Client: Which surface of the target does this nanobody cover?

Consultant: A mostly helical face of a TfoX N-terminal domain-containing protein, along with an adjoining loop. Aromatic side chains lie there among acidic ones.

Client: The target sequence is: MAYDEVLADRITERLAPRGVTAKKMFAGLTFLWQDNAMANLYDEGLMVRVGPDRMTDALARPGAKPVIMRGTPQNGWVLLDEEILDDDVLDYWLEWAFDVTCDLPPKKPRTKGTKTK

The starting nanobody is: QWQLVESGGGLVQAGGSLRLSCTASGFTGGVPFIGWYRQTAGNEREWVAFIIGSSKILYADSVKGRFTISRDNAKNTVYLQMNSLKPEDTAVYYCAAFTLGSSGGGPDRNYWGQGTPVTVSS

Predicted starting complex, target first:
């Protein structure tokens, strides 16, 4: 399991001042705001939360792809190749993900593992 | 507000060329995505060519090598040079820009031009 550590640092610089934390996971590095995942960085690229209501809009952006895990589309998420993530594009997607994640309903502590991630 | 106006569409013979222009107004700061979509009758809009961030360019596979996107920042204009046109390039071409919202920092502004029809006859 690997991820681009330079990209991880670029994401951290943008998000840590907002209280976003990072957690190393099996597939990569997960960025969380108040226990809600907003982004996940792994060797195939950066996943960002765009919200289920905005999926069609997000996928209309050049370079955004569906997230497929074990053959299952992950509603509310898009995958971005690292090659398109210059500073302006990274800021664009991280702002989207942060705004969506901040607007999520209050989350009770999740105590059970889920069968999907 | 943000406004995009296209021009340069028309009727052209297969093998010919057209240059589409998109003049933008109201842009402030960086524009993470600006470029072109097209739509044929009865189908969804598909992206064709985009300038992403400051200088990265993506083309759809169907137009690579034939279309060139460029930008003139002094004129706030994005161009699509379409060469070696084929009948399957017949569509309404839309300029599009996707940017952060001006208030609240949300990433929710999709700006579309009115469309400029392109017909490529065989």
């Amino acid at each position: 399991m690997a991820y681009d550590e330079v990209l991880a640092d670029r994401i951290t610089e943008r998000l840590a001042p907002r209280g976003v934390t990072a957690k190393k996971m099996f597939a990569g590095l997960t960025f969380l705001w108040q226990d809600n995942a907003m982004a996940n960085l792994y060797d195939e690229g950066l996943m960002v939360r765009v919200g289920p209501d905005r999926m069609t809009d997000a996928l209309a952006r050049p370079g955004a792809k569906p997230v497929i895990m074990r053959g299952t589309p992950q509603n509310g998420w898009v995958l971005l190749d690292e090659e398109i993530l210059d500073d302006d594009v990274l800021d664009y997607w991280l702002e989207w993900a942060f705004d969506v994640t901040c607007d999520l309903p209050p989350k009770k502590p999740r105590t059970k593992g889920t069968k999907t991630k | 507000q943000w406004q995009l106006v296209e021009s340069g569409g028309g009727l052209v013979q297969a093998g010919g060329s057209l240059r589409l222009s998109c003049t933008a107004s109201g842009f402030t700061g960086g524009v993470p995505f600006i470029g072109w979509y097209r739509q044929t009758a009865g189908n969804e809009r598909e992206w064709v060519a985009f300038i992403i961030g400051s200088s990265k360019i993506l083309y759809a596979d169907s137009v690579k090598g034939r279309f060139t996107i460029s930008r003139d920042n002094a004129k706030n204009t994005v161009y699509l040079q379409m060469n070696s046109l084929k009948p399957e390039d017949t569509a309404v071409y839309y300029c599009a820009a996707f940017t952060l919202g001006s208030s609240g920092g949300g990433p929710d502004r999709n700006y579309w031009g009115q469309g400029t029809p392109v017909t490529v006859s065989s």

How should I read the comparisons?

Consultant: The interfaces are modelled and the binding effects predicted from them, so neither is measured. Each design is compared with the template, the best design so far. Numbering is sequential along each chain, not by an antibody scheme.

Client: Is mutating the binder's Thr99 to Ile, in CDR3, favourable for binding?

Consultant: It is predicted to be neutral. Either side chain only grazes the target's Tyr92, so the starting design remains the template.

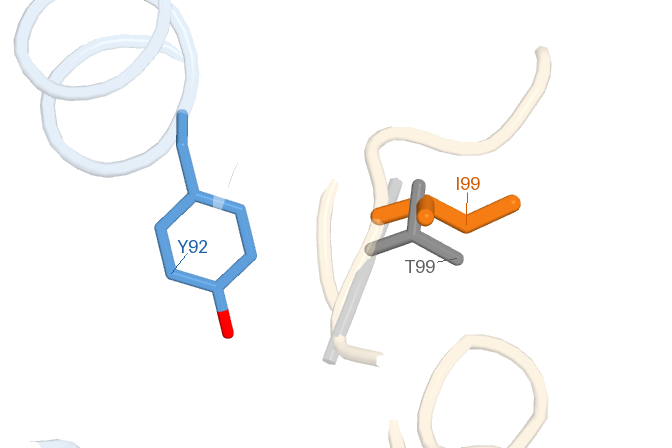
Thr99 to Ile beside target Tyr92, with the old side chain gray, the new one orange and target residues blue. Each close-up shows one of several predicted models, with close polar atoms joined by dashes; the text follows the consensus of the predictions, so the two can differ.

Client: Can I order Gly104 to Leu, also in CDR3, without losing binding?

Consultant: Yes, predicted binding holds steady. Like glycine, leucine hardly reaches the target's Asp99. The binder's Asp108 gains a salt bridge to target Arg54, without evident benefit, and the template stays.

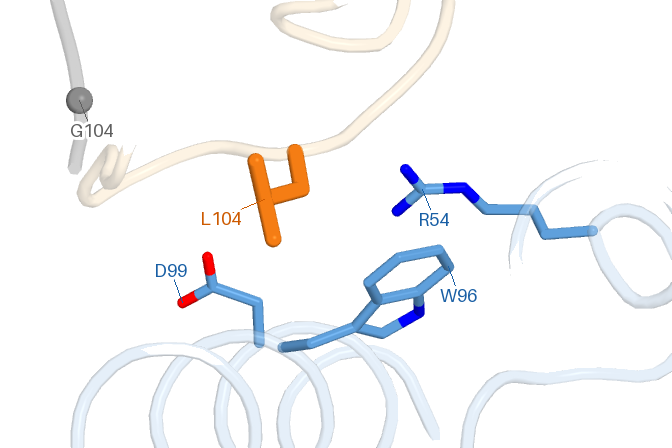
Gly104 to Leu near target Arg54, Trp96 and Asp99, with the old binder laid onto the new pose.

Client: Does Ser54 to Lys, in the binder's CDR2, do anything at all?

Consultant: Not really, according to the prediction. Serine brushes the target's Asp86, and lysine finds no lasting partner despite its complementary charge. Serine stays.

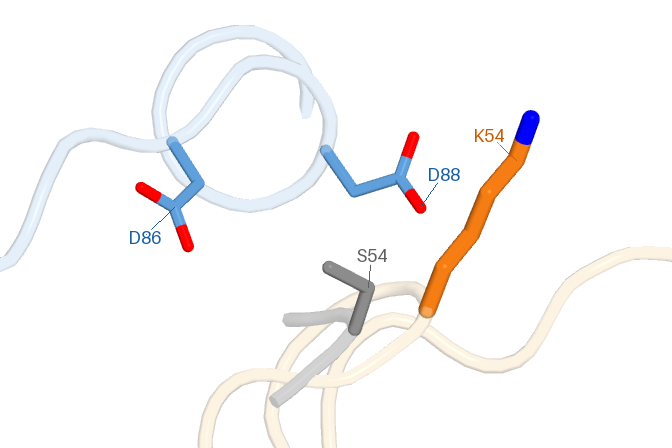
Ser54 to Lys near target Asp86 and Asp88.

Client: Good or bad for binding: the neighbouring Gly53 to Tyr?

Consultant: Bad, as modelled. Glycine lies lightly against the target's Asp86, Asp88 and Val89, while the tyrosine design cannot be placed reliably. There may be no room for a ring.

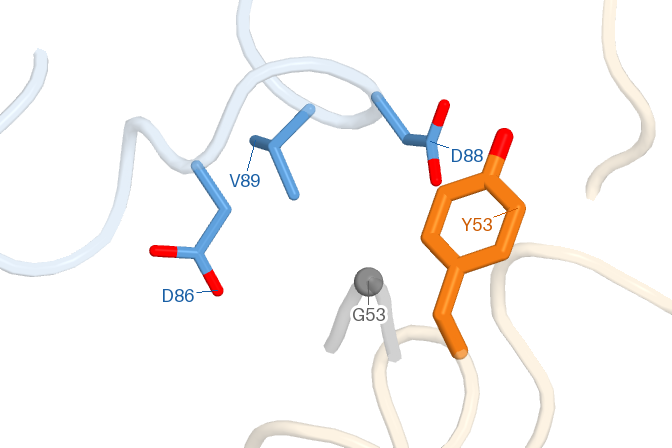
Gly53 to Tyr with target Asp86, Asp88 and Val89.

Client: Would Gly53 to Glu be a favourable mutation?

Consultant: No, the prediction is unfavourable, again without a dependable pose. The target's aspartates could repel glutamate, but the shared result with tyrosine suggests a need for glycine's smallness or backbone freedom. Gly53 stays.

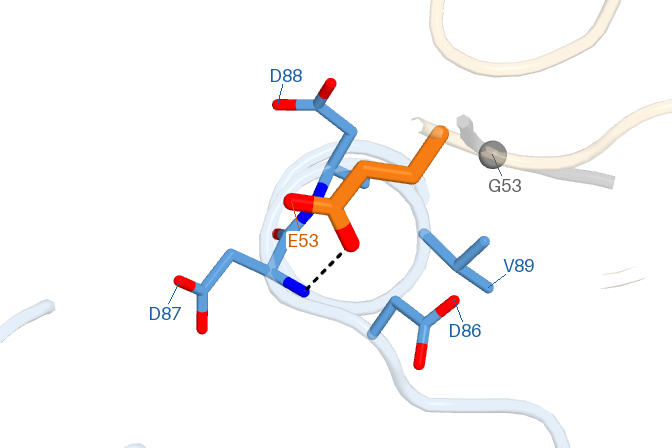
Gly53 to Glu with target Asp86, Asp87, Asp88 and Val89.

Client: Is Leu58 to Arg, in CDR2, safe to order?

Consultant: No, binding is expected to drop. Leucine rests on the target's Pro62 and Ile84, and with arginine no convincing binding arrangement emerges. That nonpolar patch probably accommodates a charge poorly, so the template keeps leucine.

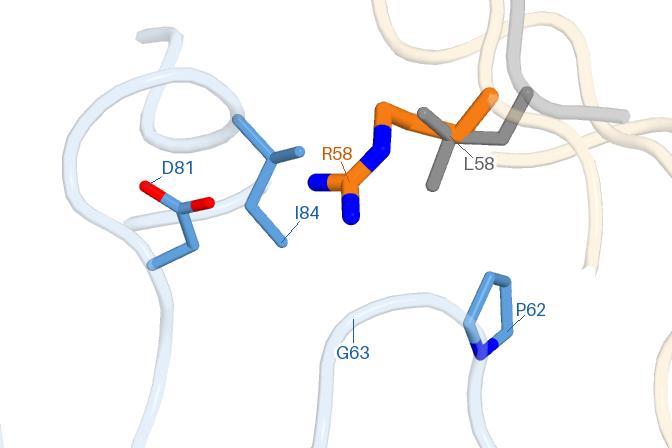
Leu58 to Arg near target Pro62, Gly63, Asp81 and Ile84.

Client: Does Phe33 to Tyr, in CDR1, affect binding?

Consultant: Yes, it strengthens predicted binding, and this becomes the template. The ring still sits against the target's Pro62, Tyr92 and Trp93, while the added hydroxyl hydrogen-bonds to Trp93 and the Pro62 backbone.

Its neighbours adjust too. Binder Pro32 gains packing against target Asp88 and Val89, and binder Ile52 against Pro62, though binder Lys56 loses its hydrogen bond to the backbone of target Glu83.

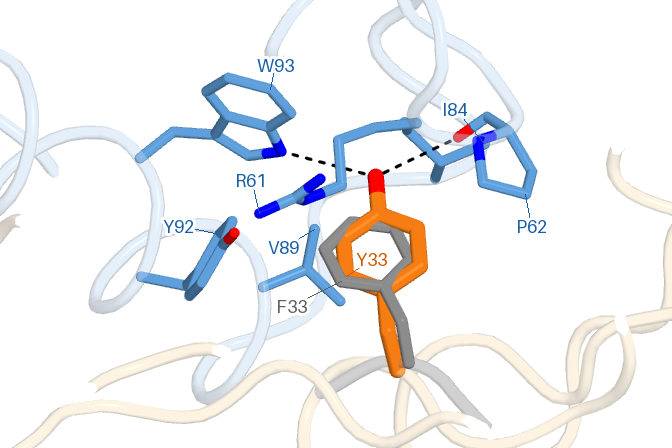
Phe33 to Tyr among target Pro62, Val89, Tyr92 and Trp93.

Client: Good or bad: Arg109 to Tyr, in CDR3?

Consultant: Neither, by prediction. This position makes no sustained target contact with either side chain. Binder Lys56 now leans on target Glu83, but the template is unchanged.

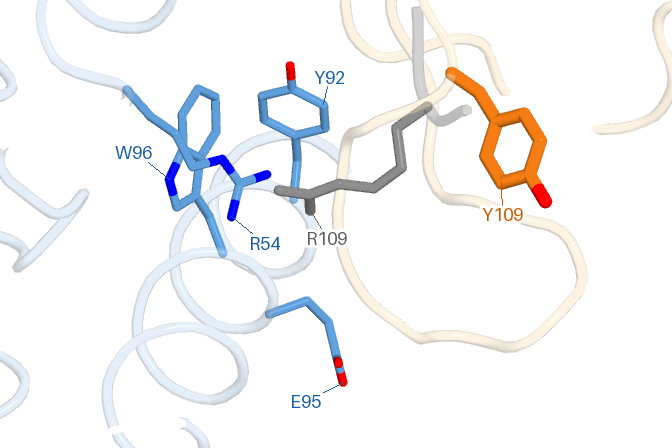
Arg109 to Tyr with target Arg54, Tyr92, Glu95 and Trp96.

Client: Could you say whether the binder's Tyr33 to Arg is favourable?

Consultant: It is predicted to be strongly unfavourable. Tyrosine supplies packing and hydrogen bonds around the target's Pro62 and Trp93, whereas the arginine design has no trustworthy pose. A flexible, charged chain presumably cannot replace the ring, so Tyr33 stays.

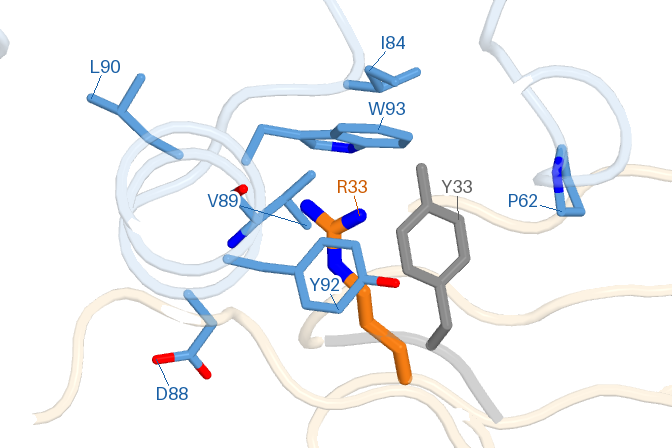
Tyr33 to Arg, laid onto the earlier design's pose, among target Pro62, Val89, Tyr92 and Trp93.

Client: Can I order Gly30 to Arg, in CDR1, without worrying?

Consultant: Yes, predicted binding improves greatly, making this the template. Glycine scarcely meets the target's Asp88, but arginine lies against Asp88 and Asp91 and forms salt bridges with them. Its length and positive charge seem well matched to this acidic stretch of helix. Binder Tyr33 also gains packing against target Val89, and framework Tyr37 against target Ala60.

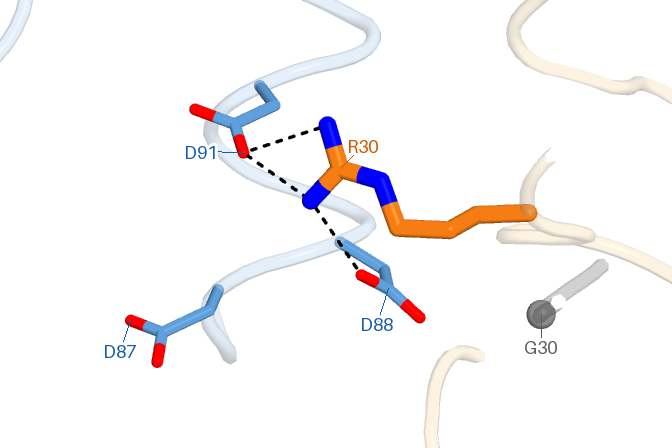
Gly30 to Arg near target Asp87, Asp88 and Asp91, with the old binder laid onto the new pose.

Client: Does taking that Arg30 to Met make any difference?

Consultant: Yes, it sharply weakens modelled binding. Methionine still touches target Asp88, but the salt bridges and Asp91 packing disappear, as does binder Tyr33's contact with target Val89. This suggests that length without charge is insufficient. Arg30 stays.

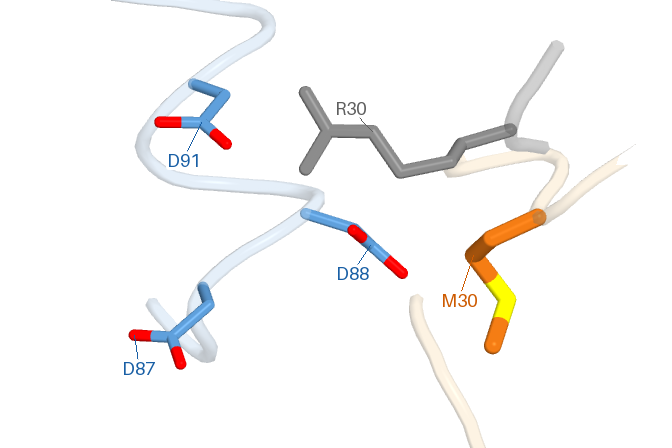
Arg30 to Met beside target Asp87, Asp88 and Asp91.

Client: Is Gly104 to Lys, in CDR3, good or bad?

Consultant: Neither, as computed, so the template stands. Both residues merely skim the target's Glu95. Given the leucine result too, this position looks peripheral.

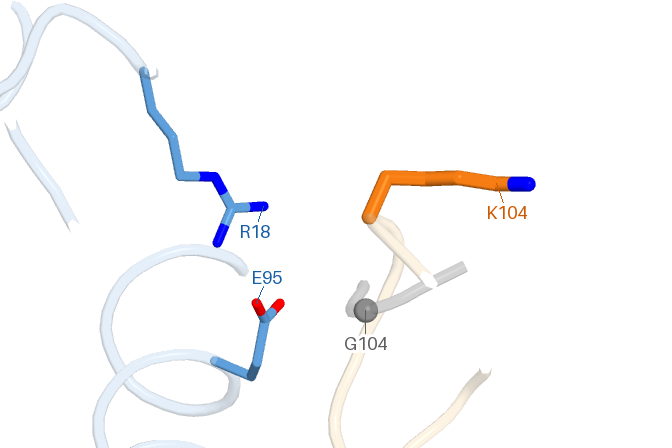
Gly104 to Lys near target Arg18 and Glu95, with the old binder laid onto the new pose.

Client: Is Phe98 to Asp, in CDR3, a favourable mutation?

Consultant: No, predicted binding falls, and Phe98 stays. Phenylalanine lies against the target's Arg61 and Tyr92. Aspartate keeps contact with Tyr92 and forms a salt bridge to Arg61. Binder Tyr33 gains packing against that arginine, but binder Asn110 loses its hydrogen bond to it. The new charge pair apparently cannot repay the loss of the ring and that bond.

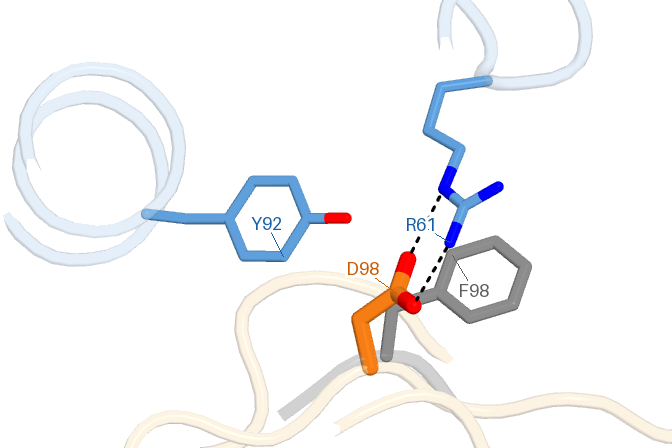
Phe98 to Asp with target Arg61 and Tyr92.

Client: Can I order Asp108 to Leu, in CDR3, without sacrificing binding?

Consultant: Yes, binding is expected to improve, and this becomes the template. Aspartate forms salt bridges with the target's Arg54 and Arg61, but sits near the like-charged Asp57. Leucine instead settles against target Tyr92, Glu95 and Trp96. Covering aromatic surface and relieving repulsion plausibly outweigh the lost bridges.

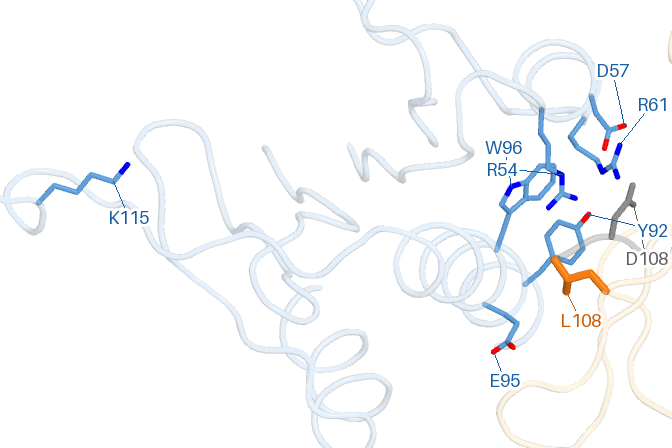
Asp108 to Leu among target Arg54, Asp57, Arg61, Tyr92, Glu95 and Trp96.

Client: Does returning the binder's Tyr33 to Phe do anything?

Consultant: Not really, predicted binding is about the same. The hydrogen bonds and the contact with target Val89 go, while packing against Pro62, Tyr92 and Trp93 remains. The contacts don't explain why the hydroxyl matters less in this template, which keeps tyrosine.

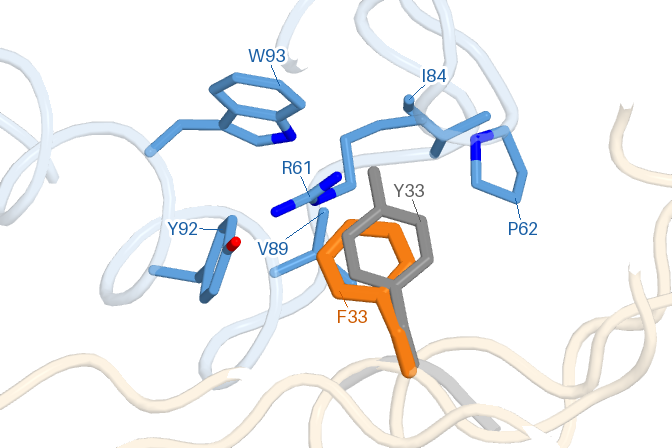
Tyr33 to Phe among target Pro62, Val89, Tyr92 and Trp93.

Client: Good or bad: Asn110 to Asp, in CDR3?

Consultant: Neither, the prediction says. A hydrogen bond to target Arg61 becomes a salt bridge, but the new charge lies close to target Asp57. Those effects may cancel, and Asn110 stays.

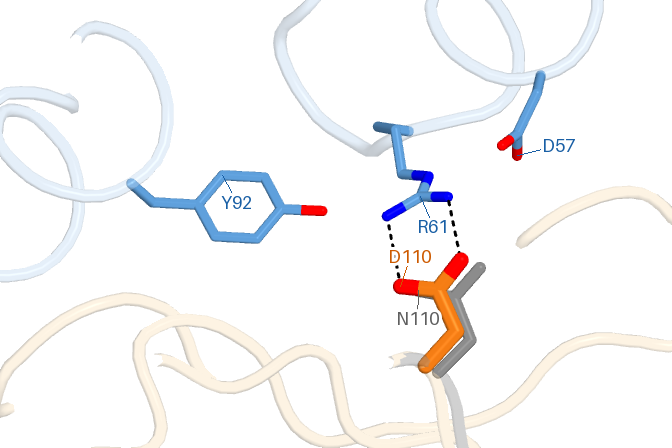
Asn110 to Asp with target Asp57, Arg61 and Tyr92.

Client: Which design ranks highest overall?

Consultant: The one combining Gly30 to Arg, Phe33 to Tyr and Asp108 to Leu. Its interface is confidently modelled, and its predicted binding is far better than the starting design's.

Its sequence is: QWQLVESGGGLVQAGGSLRLSCTASGFTGRVPYIGWYRQTAGNEREWVAFIIGSSKILYADSVKGRFTISRDNAKNTVYLQMNSLKPEDTAVYYCAAFTLGSSGGGPLRNYWGQGTPVTVSS

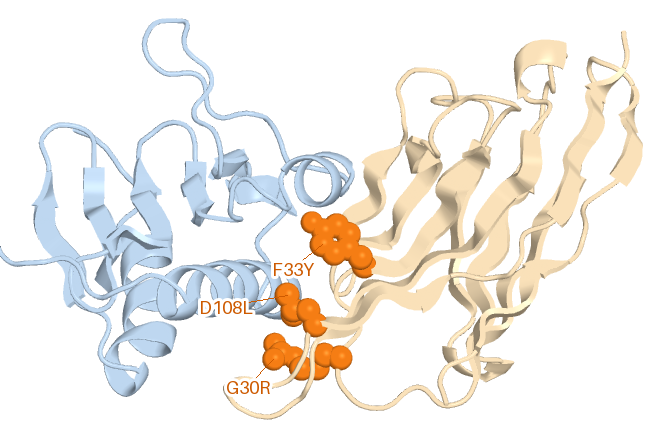
The whole final complex, with the target pale blue, the binder pale orange and the side chains that differ from the start as orange spheres.

Client: So what does this target want from a binder?

Consultant: The predictions favour a long, positive side chain at binder position 30, with arginine reaching target Asp88 and Asp91. They favour an aromatic ring at 33 against target Pro62, Tyr92 and Trp93, with tyrosine matching or beating phenylalanine. They also favour nonpolar packing: binder Leu58 on target Pro62, Phe98 on target Arg61 and Tyr92, and Leu108 on target Tyr92 and Trp96.

They argue against the charged residues compared at 33, 58, 98 and 108, even where a salt bridge forms, and against enlarging Gly53. Mutations at the binder's loosely engaged positions 54, 99, 104 and 109 offer little predicted gain.